# Mutating an antibody Fv against the cyanophage Pam3 baseplate plug protein gp18

Target, the gp18 domain-containing protein: MQLVQISAVPSQQFSIPLGGNNYDIKLYSIDGAMAYDLDINSQRLDNNGVWLISGFKMFNDVPLLVYRSQEVNGNLLLQISEDEIPDYTRFGLSQFLYYLTASEAEAYRTVTDL

Starting Fv, heavy chain (HC) and light chain (LC): VH: DVQLQESGPSLVKPSQTLSLTCSVTGDSKRYRGWSWIRKFPGNRLEYMGYVKNDGSTNYNPSLKSRISITRDTSKNQYYLDLNSVTTEDTATYYCANYGYAYWGQGTLVTVSA VL: DIVLTQSPATLSVTPGNSVSLSCRASQSVYFFLHWYQQKSHESPRLLIKAATTRLSGIPSRFSGSGSGTDFTLSINSVETEDFGMYFCQQLLGFNRTFGGGTKLEIK

Here is the predicted structure of the unmutated complex.
């Protein structure tokens, strides 16, 4: 798993190469909850500016790519080490964003399943 | 909860195809897929592969040239085919769910001339 | 293949005593590791998933710890029903390999 550096700020947007793909990531706060937008390899340029994922809430233990077809590119997981919900003030302290390869995402599904 | 049951021949001749069925009963739609595992004499466990409900598969690379795991979702049955068996394929064969929380009872398959 | 080495191969214990079983991986598997118990003539029983998470219905005397390459299954105050084989399994590789097992037997 590869650490994705994120800042403890209410809103941020960045691009990062992960697993041979370019990820565009927005993380932002709405009413004390964290939300996110994701795009991969600038697919929005061929989709009228519409991001692959827009306006989704972050939840504990739920990887950010929710569509199975997108897991071929790996996935992103906010790992939270304390009894907390996603919270930008805790980024880099008790909450860390990781990139999982496709095989790591598959392993994660196996070990978190019943 | 689900219940799993392996079925198939207990004796197979070398060079033939070993074919086993995993029959699943209970609330099977809650679970993402089904796996095959075997236990050799001497307590060595070997992962064989899985099939997921969407049809995707993963196979142990050492078996990839001769294994096939398939499904019939209408019957809730999941199949193992192992081609070109030898006496080294003699083992107890188990099916389990994708998360490994539920296992069948196992079926002993002997490969002998 | 990721090799899992379990030690010891056999562990003799008097009921009531506590034991620790080791599983070591040839490369990091992070937390993608399961622990199983298998008694004679039974199917494997999943005890611990994801290195540390005990399954519902598993007695609290069982616990898992470790990450990366070094993992431990602990049994606090061994009971007579605990004797049997214990296996670890890693889920990270294409071949989801098992360790060679530890036999827990009565002393």

The site is mostly the target's helical stretch from Ala102 to Val111, with Asp113 and Leu114 beyond it and Met1 and Arg68 nearby. It mixes charged side chains, such as Glu106 and Arg109, with greasy surface on Ala107, Tyr108 and Val111.

Numbering runs sequentially along each chain. Antibody residues carry HC or LC, and all others belong to the target. Each design is compared with the working design, the best so far. All structures and outcomes here are model predictions, with none measured experimentally.

## HC K52R, LC Y30N and LC F31Y

Q: What follows from arginine in CDR-H2 and two more polar residues in CDR-L1?

A: Predicted affinity increases, and this becomes the working design. HC Arg52 keeps the lysine's salt bridge to Glu106 and adds packing on Arg68, despite their like charges. LC Asn30 gives up the tyrosine's hydrogen bond and packing with Met1, while LC Tyr31 keeps Met1 but loses Tyr108 and Val111. Arginine's broader tip may offset those losses, though no mutation is isolated.

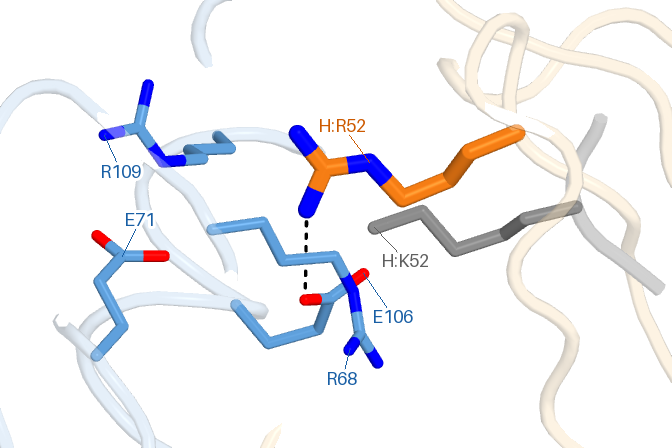
HC K52R near Arg68, Glu106 and Arg109, with the old side chain gray, the new one orange and target residues blue. The close-ups each come from a single predicted structure, whose polar contacts are dashed; the text follows the consensus of the predictions, so the two can differ.

## HC Y50T and HC G99T

Q: How does threonine fare in both CDR-H2 and CDR-H3?

A: The modelled interaction gets stronger, so both mutations stay. HC Thr50 abandons the tyrosine's hydrogen bond and packing with Glu106. HC Thr99 packs against Asp113, where glycine offered a backbone hydrogen bond. Elsewhere, LC Leu92 gains a backbone hydrogen bond to Ser103 and LC Phe94 reaches Ala102, so the benefit may be partly indirect.

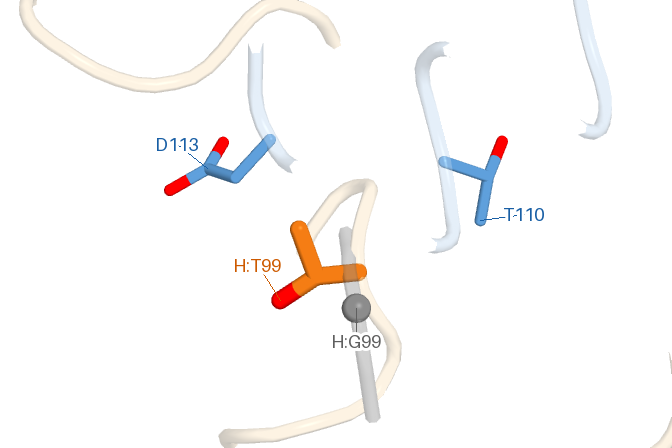
HC G99T beside Thr110 and Asp113.

## LC F32K, LC K49L and LC F94Y

Q: What if CDR-L1 gains a charge, the framework loses one and CDR-L3 gains a hydroxyl?

A: This is a much poorer predicted binder and is dropped. No reliable complex emerges. LC Phe32 had covered Met1, Ala107, Tyr108 and Val111, a largely nonpolar patch that probably suits lysine badly. LC Lys49's hydrogen bond to the Val111 backbone and LC Phe94's packing on Ala102 and Ser103 are also at stake.

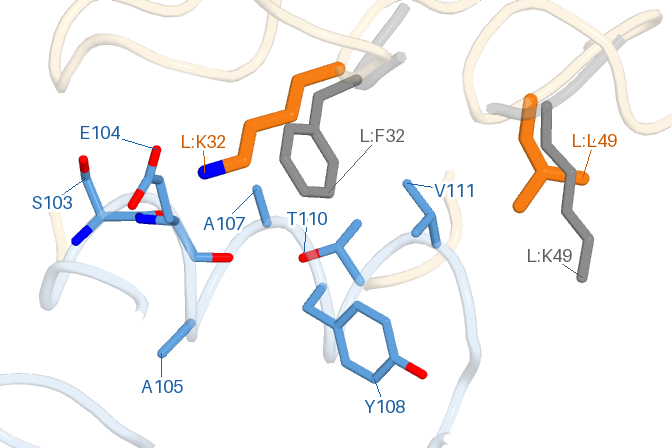
LC F32K and K49L laid onto the earlier design's pose, with Ala107, Tyr108 and Val111.

## LC N30F, LC F32Y and LC L91I

Q: What do two aromatic substitutions in CDR-L1 and a leucine isomer in CDR-L3 do?

A: They are expected to hurt badly, and the working design stands. LC Phe30 only grazes the target, as asparagine did. LC Tyr32 holds Ala107, Tyr108 and Val111 but loses Met1, as does LC Tyr31. LC Ile91 adds Ala107 to its Thr110 contact. These modest shifts hardly explain so large a drop.

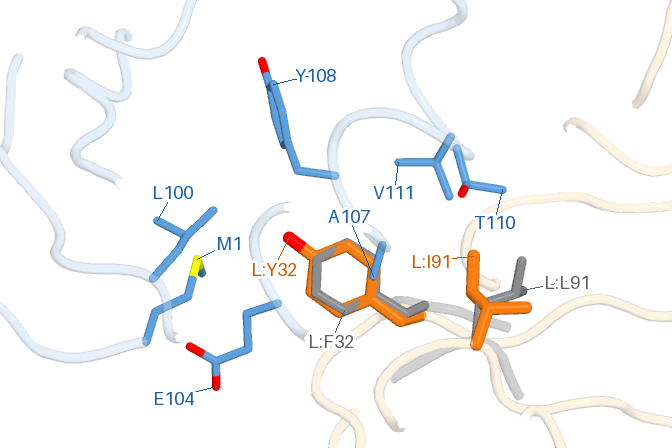
LC F32Y and L91I among Met1, Ala107, Tyr108, Thr110 and Val111.

## HC R52K and HC D54F

Q: How does CDR-H2 respond to lysine restored and an acid turned aromatic?

A: Predicted affinity decreases, so neither is kept. HC Lys52 still pairs with Glu106 but no longer packs on Arg68. HC Phe54 finds no stable partner, and removes a negative charge that may have eased the approach to Arg68.

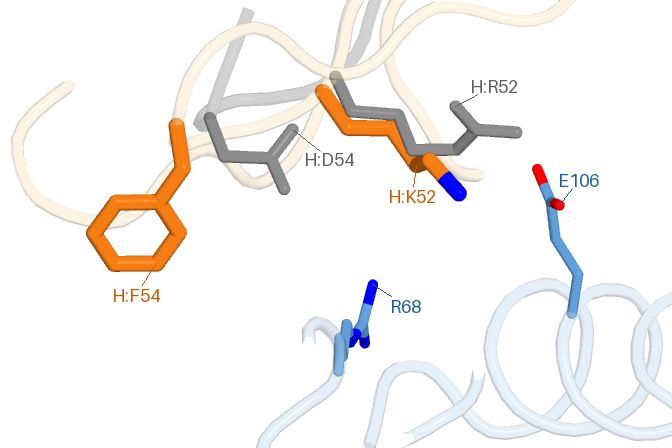
HC R52K and D54F with Arg68 and Glu106.

## HC Y100K and LC R96T

Q: What happens when both CDR3 loops change next to Thr110?

A: The modelled interaction gets far weaker, and the pair is discarded. The model cannot place the antibody with confidence. HC Tyr100 and LC Arg96 both packed on Thr110, and the arginine hydrogen-bonded to it and to the Glu106 backbone. Threonine is probably too short to do the same.

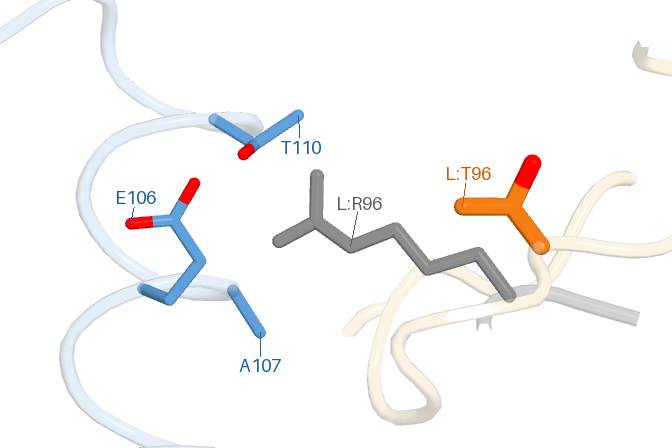
LC R96T near Glu106, Ala107 and Thr110.

## HC R52K and LC L91I

Q: What comes of pairing these two conservative mutations?

A: The result is a poorer predicted binder and is set aside. LC Ile91 packs on Thr110 as leucine did. HC Lys52 again keeps the Glu106 salt bridge and loses the Arg68 packing. That repetition suggests arginine offers more than charge here, although lysine is never tested alone.

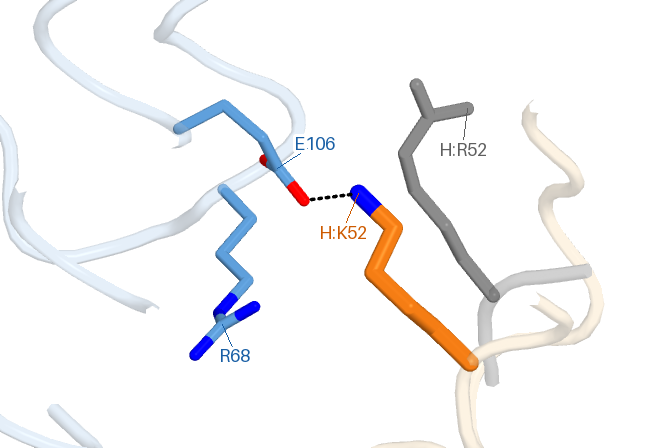
HC R52K with Arg68 and Glu106.

## HC D27L and LC F94W

Q: What is the effect of leucine in CDR-H1 and a larger ring in CDR-L3?

A: The pair is expected to help and joins the working design. HC position 27 makes no lasting target contact with either residue. LC Trp94 keeps Ala102 and Ser103 and extends to Glu106. The indole's wider coverage of the helix is the likelier cause, though removing the acid could contribute.

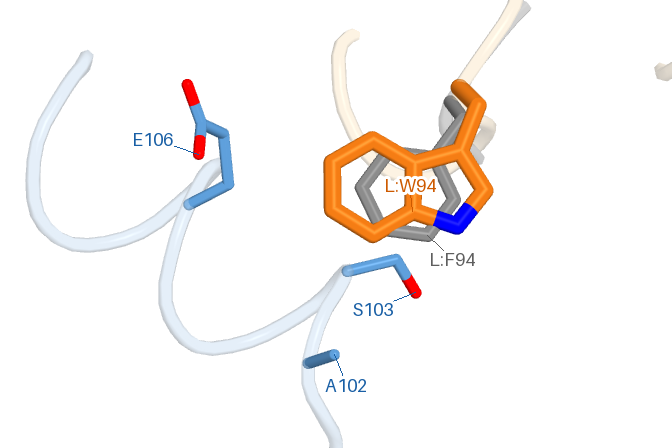
LC F94W against Ala102, Ser103 and Glu106.

## LC F32Y and LC K49W

Q: How do a hydroxyl in CDR-L1 and a bulky framework residue affect the fit?

A: Predicted affinity decreases sharply, and both are rejected. No trustworthy binding geometry remains. Tryptophan cannot mimic the amine of LC Lys49, which hydrogen-bonded to the Val111 backbone. LC Tyr32 features in a second large loss, hinting that the patch around Tyr108 prefers a plain phenyl ring.

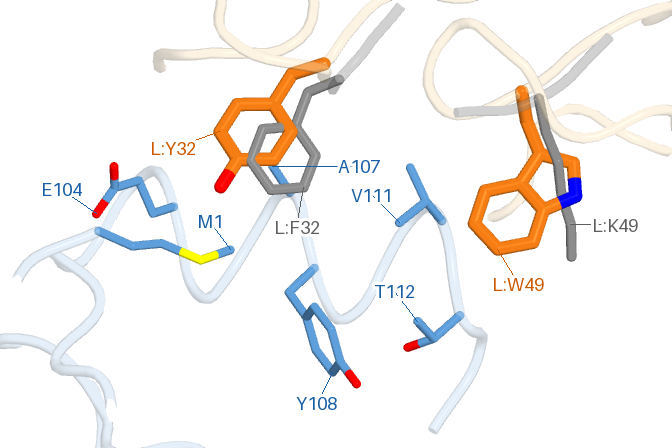
LC F32Y and K49W laid onto the earlier design's pose, with Met1, Ala107, Tyr108 and Val111.

## HC Y98F and LC H34Q

Q: What if CDR-H3 sheds a hydroxyl while CDR-L1 takes a glutamine?

A: This is a better predicted binder, and both mutations carry forward. HC Phe98 loses the hydrogen bond to Glu106 but still lies against Glu106, Arg109 and Thr110, so the ring seems to be what matters. LC Gln34, like histidine, only brushes Val111. Elsewhere, HC Arg30 gains a salt bridge to Asp113 and LC Leu91 reaches Ala107, while LC Arg96 stops packing on Thr110.

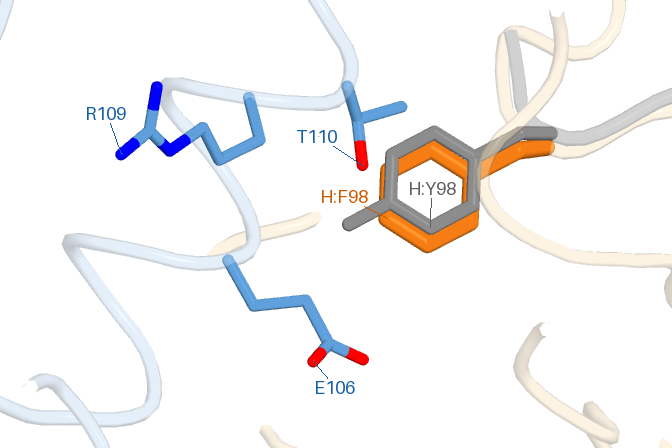
HC Y98F against Glu106, Arg109 and Thr110.

## HC Y100I, LC A50G and LC R96G

Q: How does the interface respond to smaller side chains in CDR-H3, CDR-L2 and CDR-L3?

A: The modelled interaction gets much weaker, leaving the working design unchanged. The placement becomes unreliable. Glycines remove both the LC Ala50 methyl that touched Val111 and the LC Arg96 group that bonded to Glu106 and Thr110. Isoleucine replaces the HC Tyr100 ring on Thr110. Any of these could be responsible.

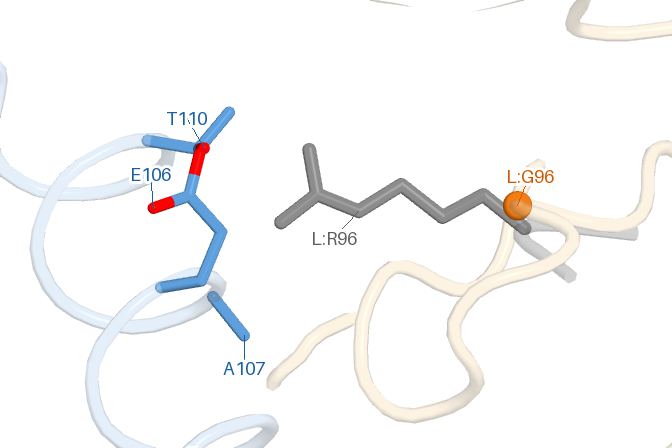
LC R96G near Glu106, Ala107 and Thr110.

## HC R30K, LC L91S and LC R96N

Q: What about lysine in CDR-H1 with two short polar residues in CDR-L3?

A: The set is expected to hurt greatly and is not kept. It yields no dependable structure of the complex. HC Lys30 could in principle still pair with Asp113, so suspicion falls on the others. Serine lacks LC Leu91's greasy bulk for Ala107 and Thr110, and asparagine lacks LC Arg96's reach.

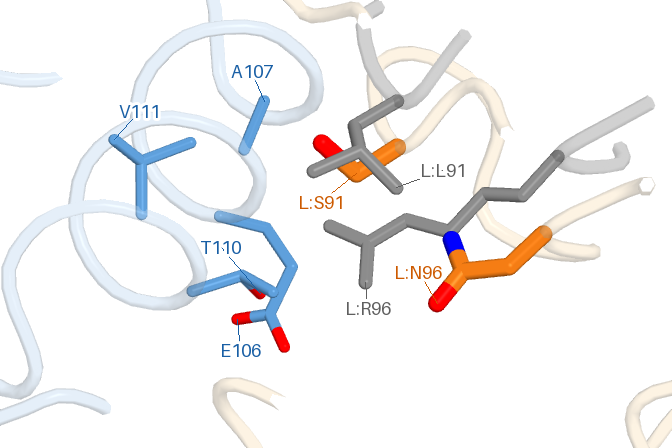
LC L91S and R96N near Glu106, Ala107, Thr110 and Val111.

## HC R32D, HC F98Y and LC W94V

Q: What results from a CDR-H1 charge reversal, a restored tyrosine and valine in CDR-L3?

A: Predicted affinity decreases steeply, and all three are dropped. HC Asp32 forms a salt bridge with Arg68, but gives up the arginine's packing on Arg109 and hydrogen bond to the Leu114 backbone. HC Tyr98 retains only Thr110, LC Val94 loses hold of the helix, and HC Arg30 parts from Asp113. The new charge pair apparently cannot repay so much lost contact.

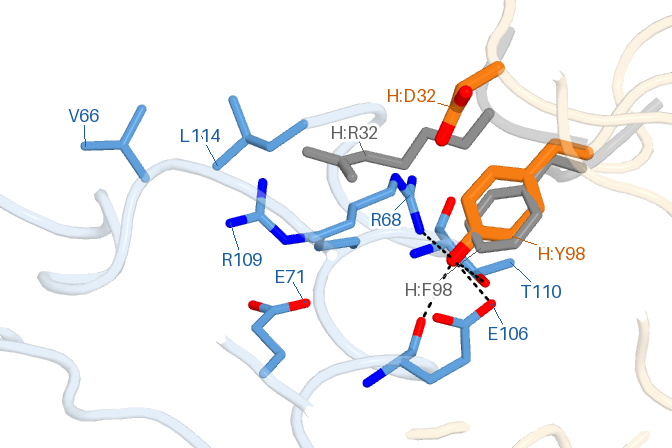
HC F98Y and R32D with Arg68, Glu106, Arg109, Thr110 and Leu114.

## HC F98T and LC L92R

Q: How does trading a CDR-H3 ring for threonine combine with a new charge in CDR-L3?

A: This makes a far poorer predicted binder, so the working design stays. LC Arg92 preserves leucine's contacts with Ser103 and Glu104 and adds a salt bridge to Glu104. HC Thr98, however, leaves Glu106 and Arg109 and scarcely meets Thr110, and the HC Arg30 bridge to Asp113 disappears. The missing ring probably outweighs the added bridge.

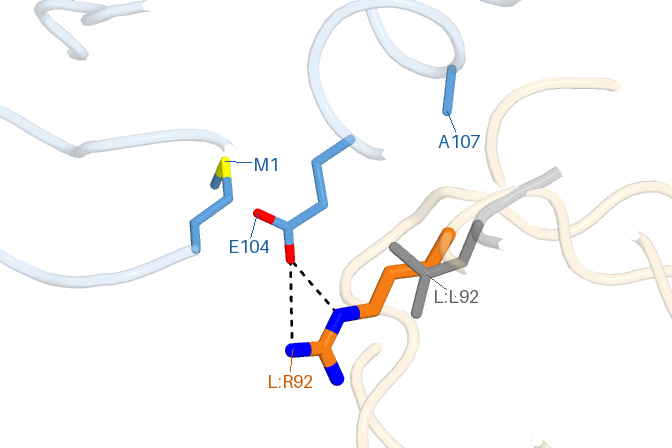
LC L92R with Met1, Glu104 and Ala107.

## HC R32G and HC R52N

Q: What happens without these two arginines, each near a target arginine?

A: The modelled interaction gets considerably weaker, and the mutations are discarded. HC Gly32 loses the Leu114 hydrogen bond and most contact with Arg109. HC Asn52 hydrogen-bonds to Arg109 but forfeits the Glu106 salt bridge and Arg68 packing. Relieving repulsion seems worth less than the contacts those long side chains made.

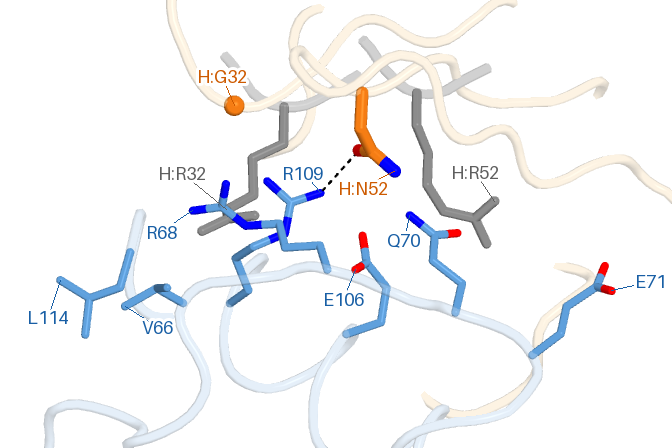
HC R32G and R52N with Arg68, Glu106, Arg109 and Leu114.

## HC S56Y and LC L91I

Q: What does a CDR-H2 tyrosine do alongside isoleucine in CDR-L3?

A: Together they are expected to hurt severely, and neither stays. The antibody shifts on the target. HC Tyr56 makes no consistent contact where serine skimmed Arg68, and LC Ile91 keeps Thr110 but loses Ala107. Every design with this isoleucine fares worse, perhaps because of its branching near the backbone, but other mutations always accompany it.

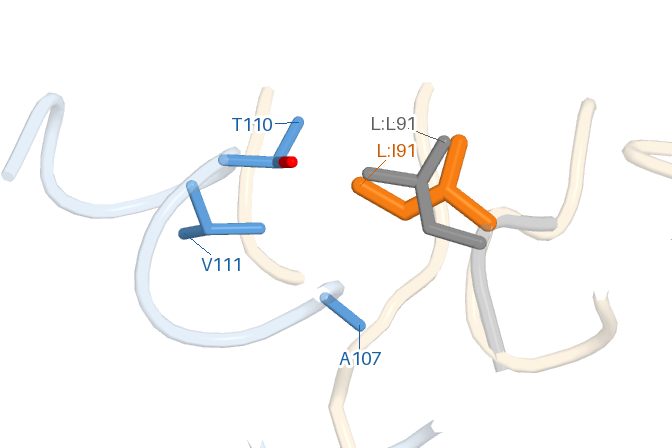
LC L91I near Ala107, Thr110 and Val111.

## HC F98T and LC L91F

Q: What if phenylalanine leaves CDR-H3 and appears in CDR-L3?

A: Predicted affinity decreases greatly, so the swap is rejected. The model settles on no convincing arrangement. HC Thr98 again removes the ring that spanned Glu106, Arg109 and Thr110, and LC Phe91 may be too bulky for leucine's place against Ala107 and Thr110.

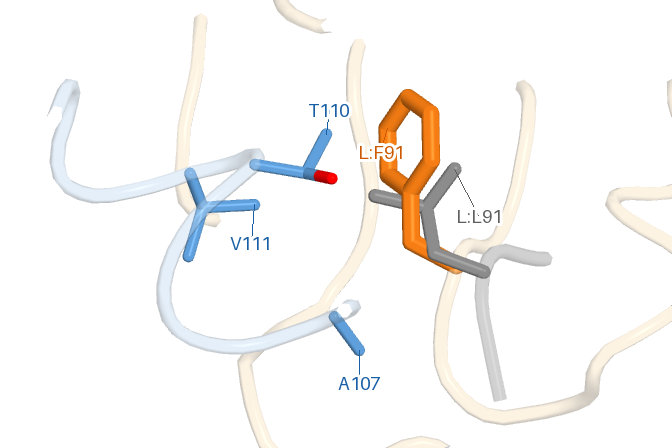
LC L91F near Ala107, Thr110 and Val111.

## LC F32W, LC A50I and LC R96N

Q: How do larger residues in CDR-L1 and CDR-L2 fare with a shorter one in CDR-L3?

A: The design is a much poorer predicted binder and is not adopted. Its position on the target is uncertain. LC Phe32 and LC Ala50 both touched Val111, so enlarging them together may crowd it. Asparagine again replaces LC Arg96, probably forfeiting its hydrogen bonds to the helix.

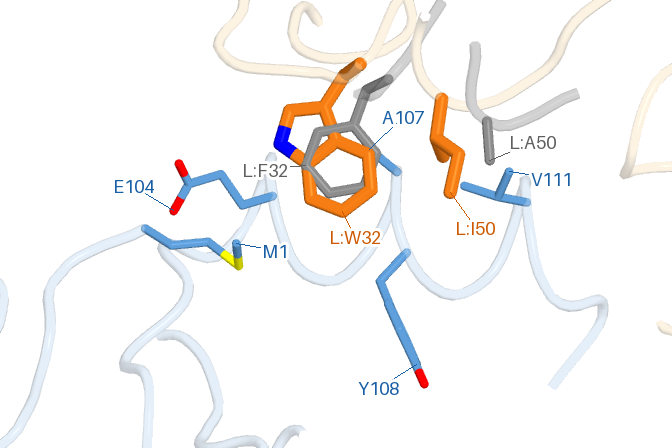
LC F32W and A50I with Met1, Glu104, Ala107, Tyr108 and Val111.

## What this target wants from a binder

The best design overall is the one reached with HC Y98F and LC H34Q: VH: DVQLQESGPSLVKPSQTLSLTCSVTGLSKRYRGWSWIRKFPGNRLEYMGTVRNDGSTNYNPSLKSRISITRDTSKNQYYLDLNSVTTEDTATYYCANFTYAYWGQGTLVTVSA VL: DIVLTQSPATLSVTPGNSVSLSCRASQSVNYFLQWYQQKSHESPRLLIKAATTRLSGIPSRFSGSGSGTDFTLSINSVETEDFGMYFCQQLLGWNRTFGGGTKLEIK

It also carries HC D27L, Y50T, K52R and G99T, and LC Y30N, F31Y and F94W. It is a far better predicted binder than the start, with a confidently modelled interface.

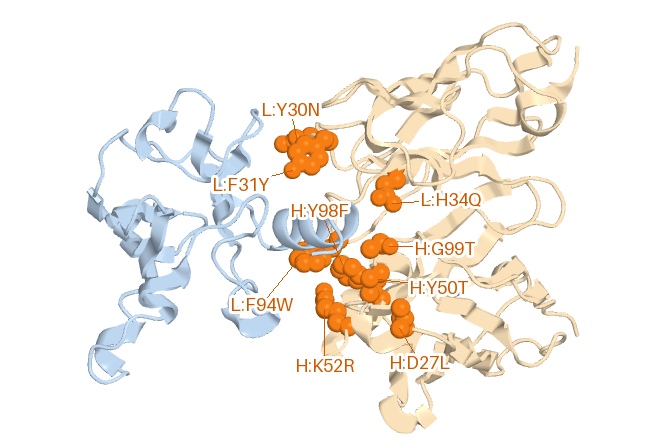
The whole final complex, target pale blue and binder pale orange, with side chains that differ from the start as orange spheres.

Mutations always come in groups, so preferences at single positions are inferences. The predictions favor aromatic rings along the helix: LC Phe32 on the Ala107, Tyr108 and Val111 patch, HC Phe98 across Glu106, Arg109 and Thr110, LC Trp94 by Ala102 and Ser103, and HC Tyr100 on Thr110. Between them, LC Leu91 and a small LC Ala50 appear to fit.

They also favor long basic side chains: LC Arg96 for Thr110 and the Glu106 backbone, HC Arg52 for the Glu106 acid, HC Arg30 and HC Arg32 for Asp113 and Leu114, and LC Lys49 for the Val111 backbone.

The predictions argue against replacing LC Phe32, even with another aromatic, reshaping LC Leu91, shortening LC Arg96, or giving up helix packing for a new salt bridge.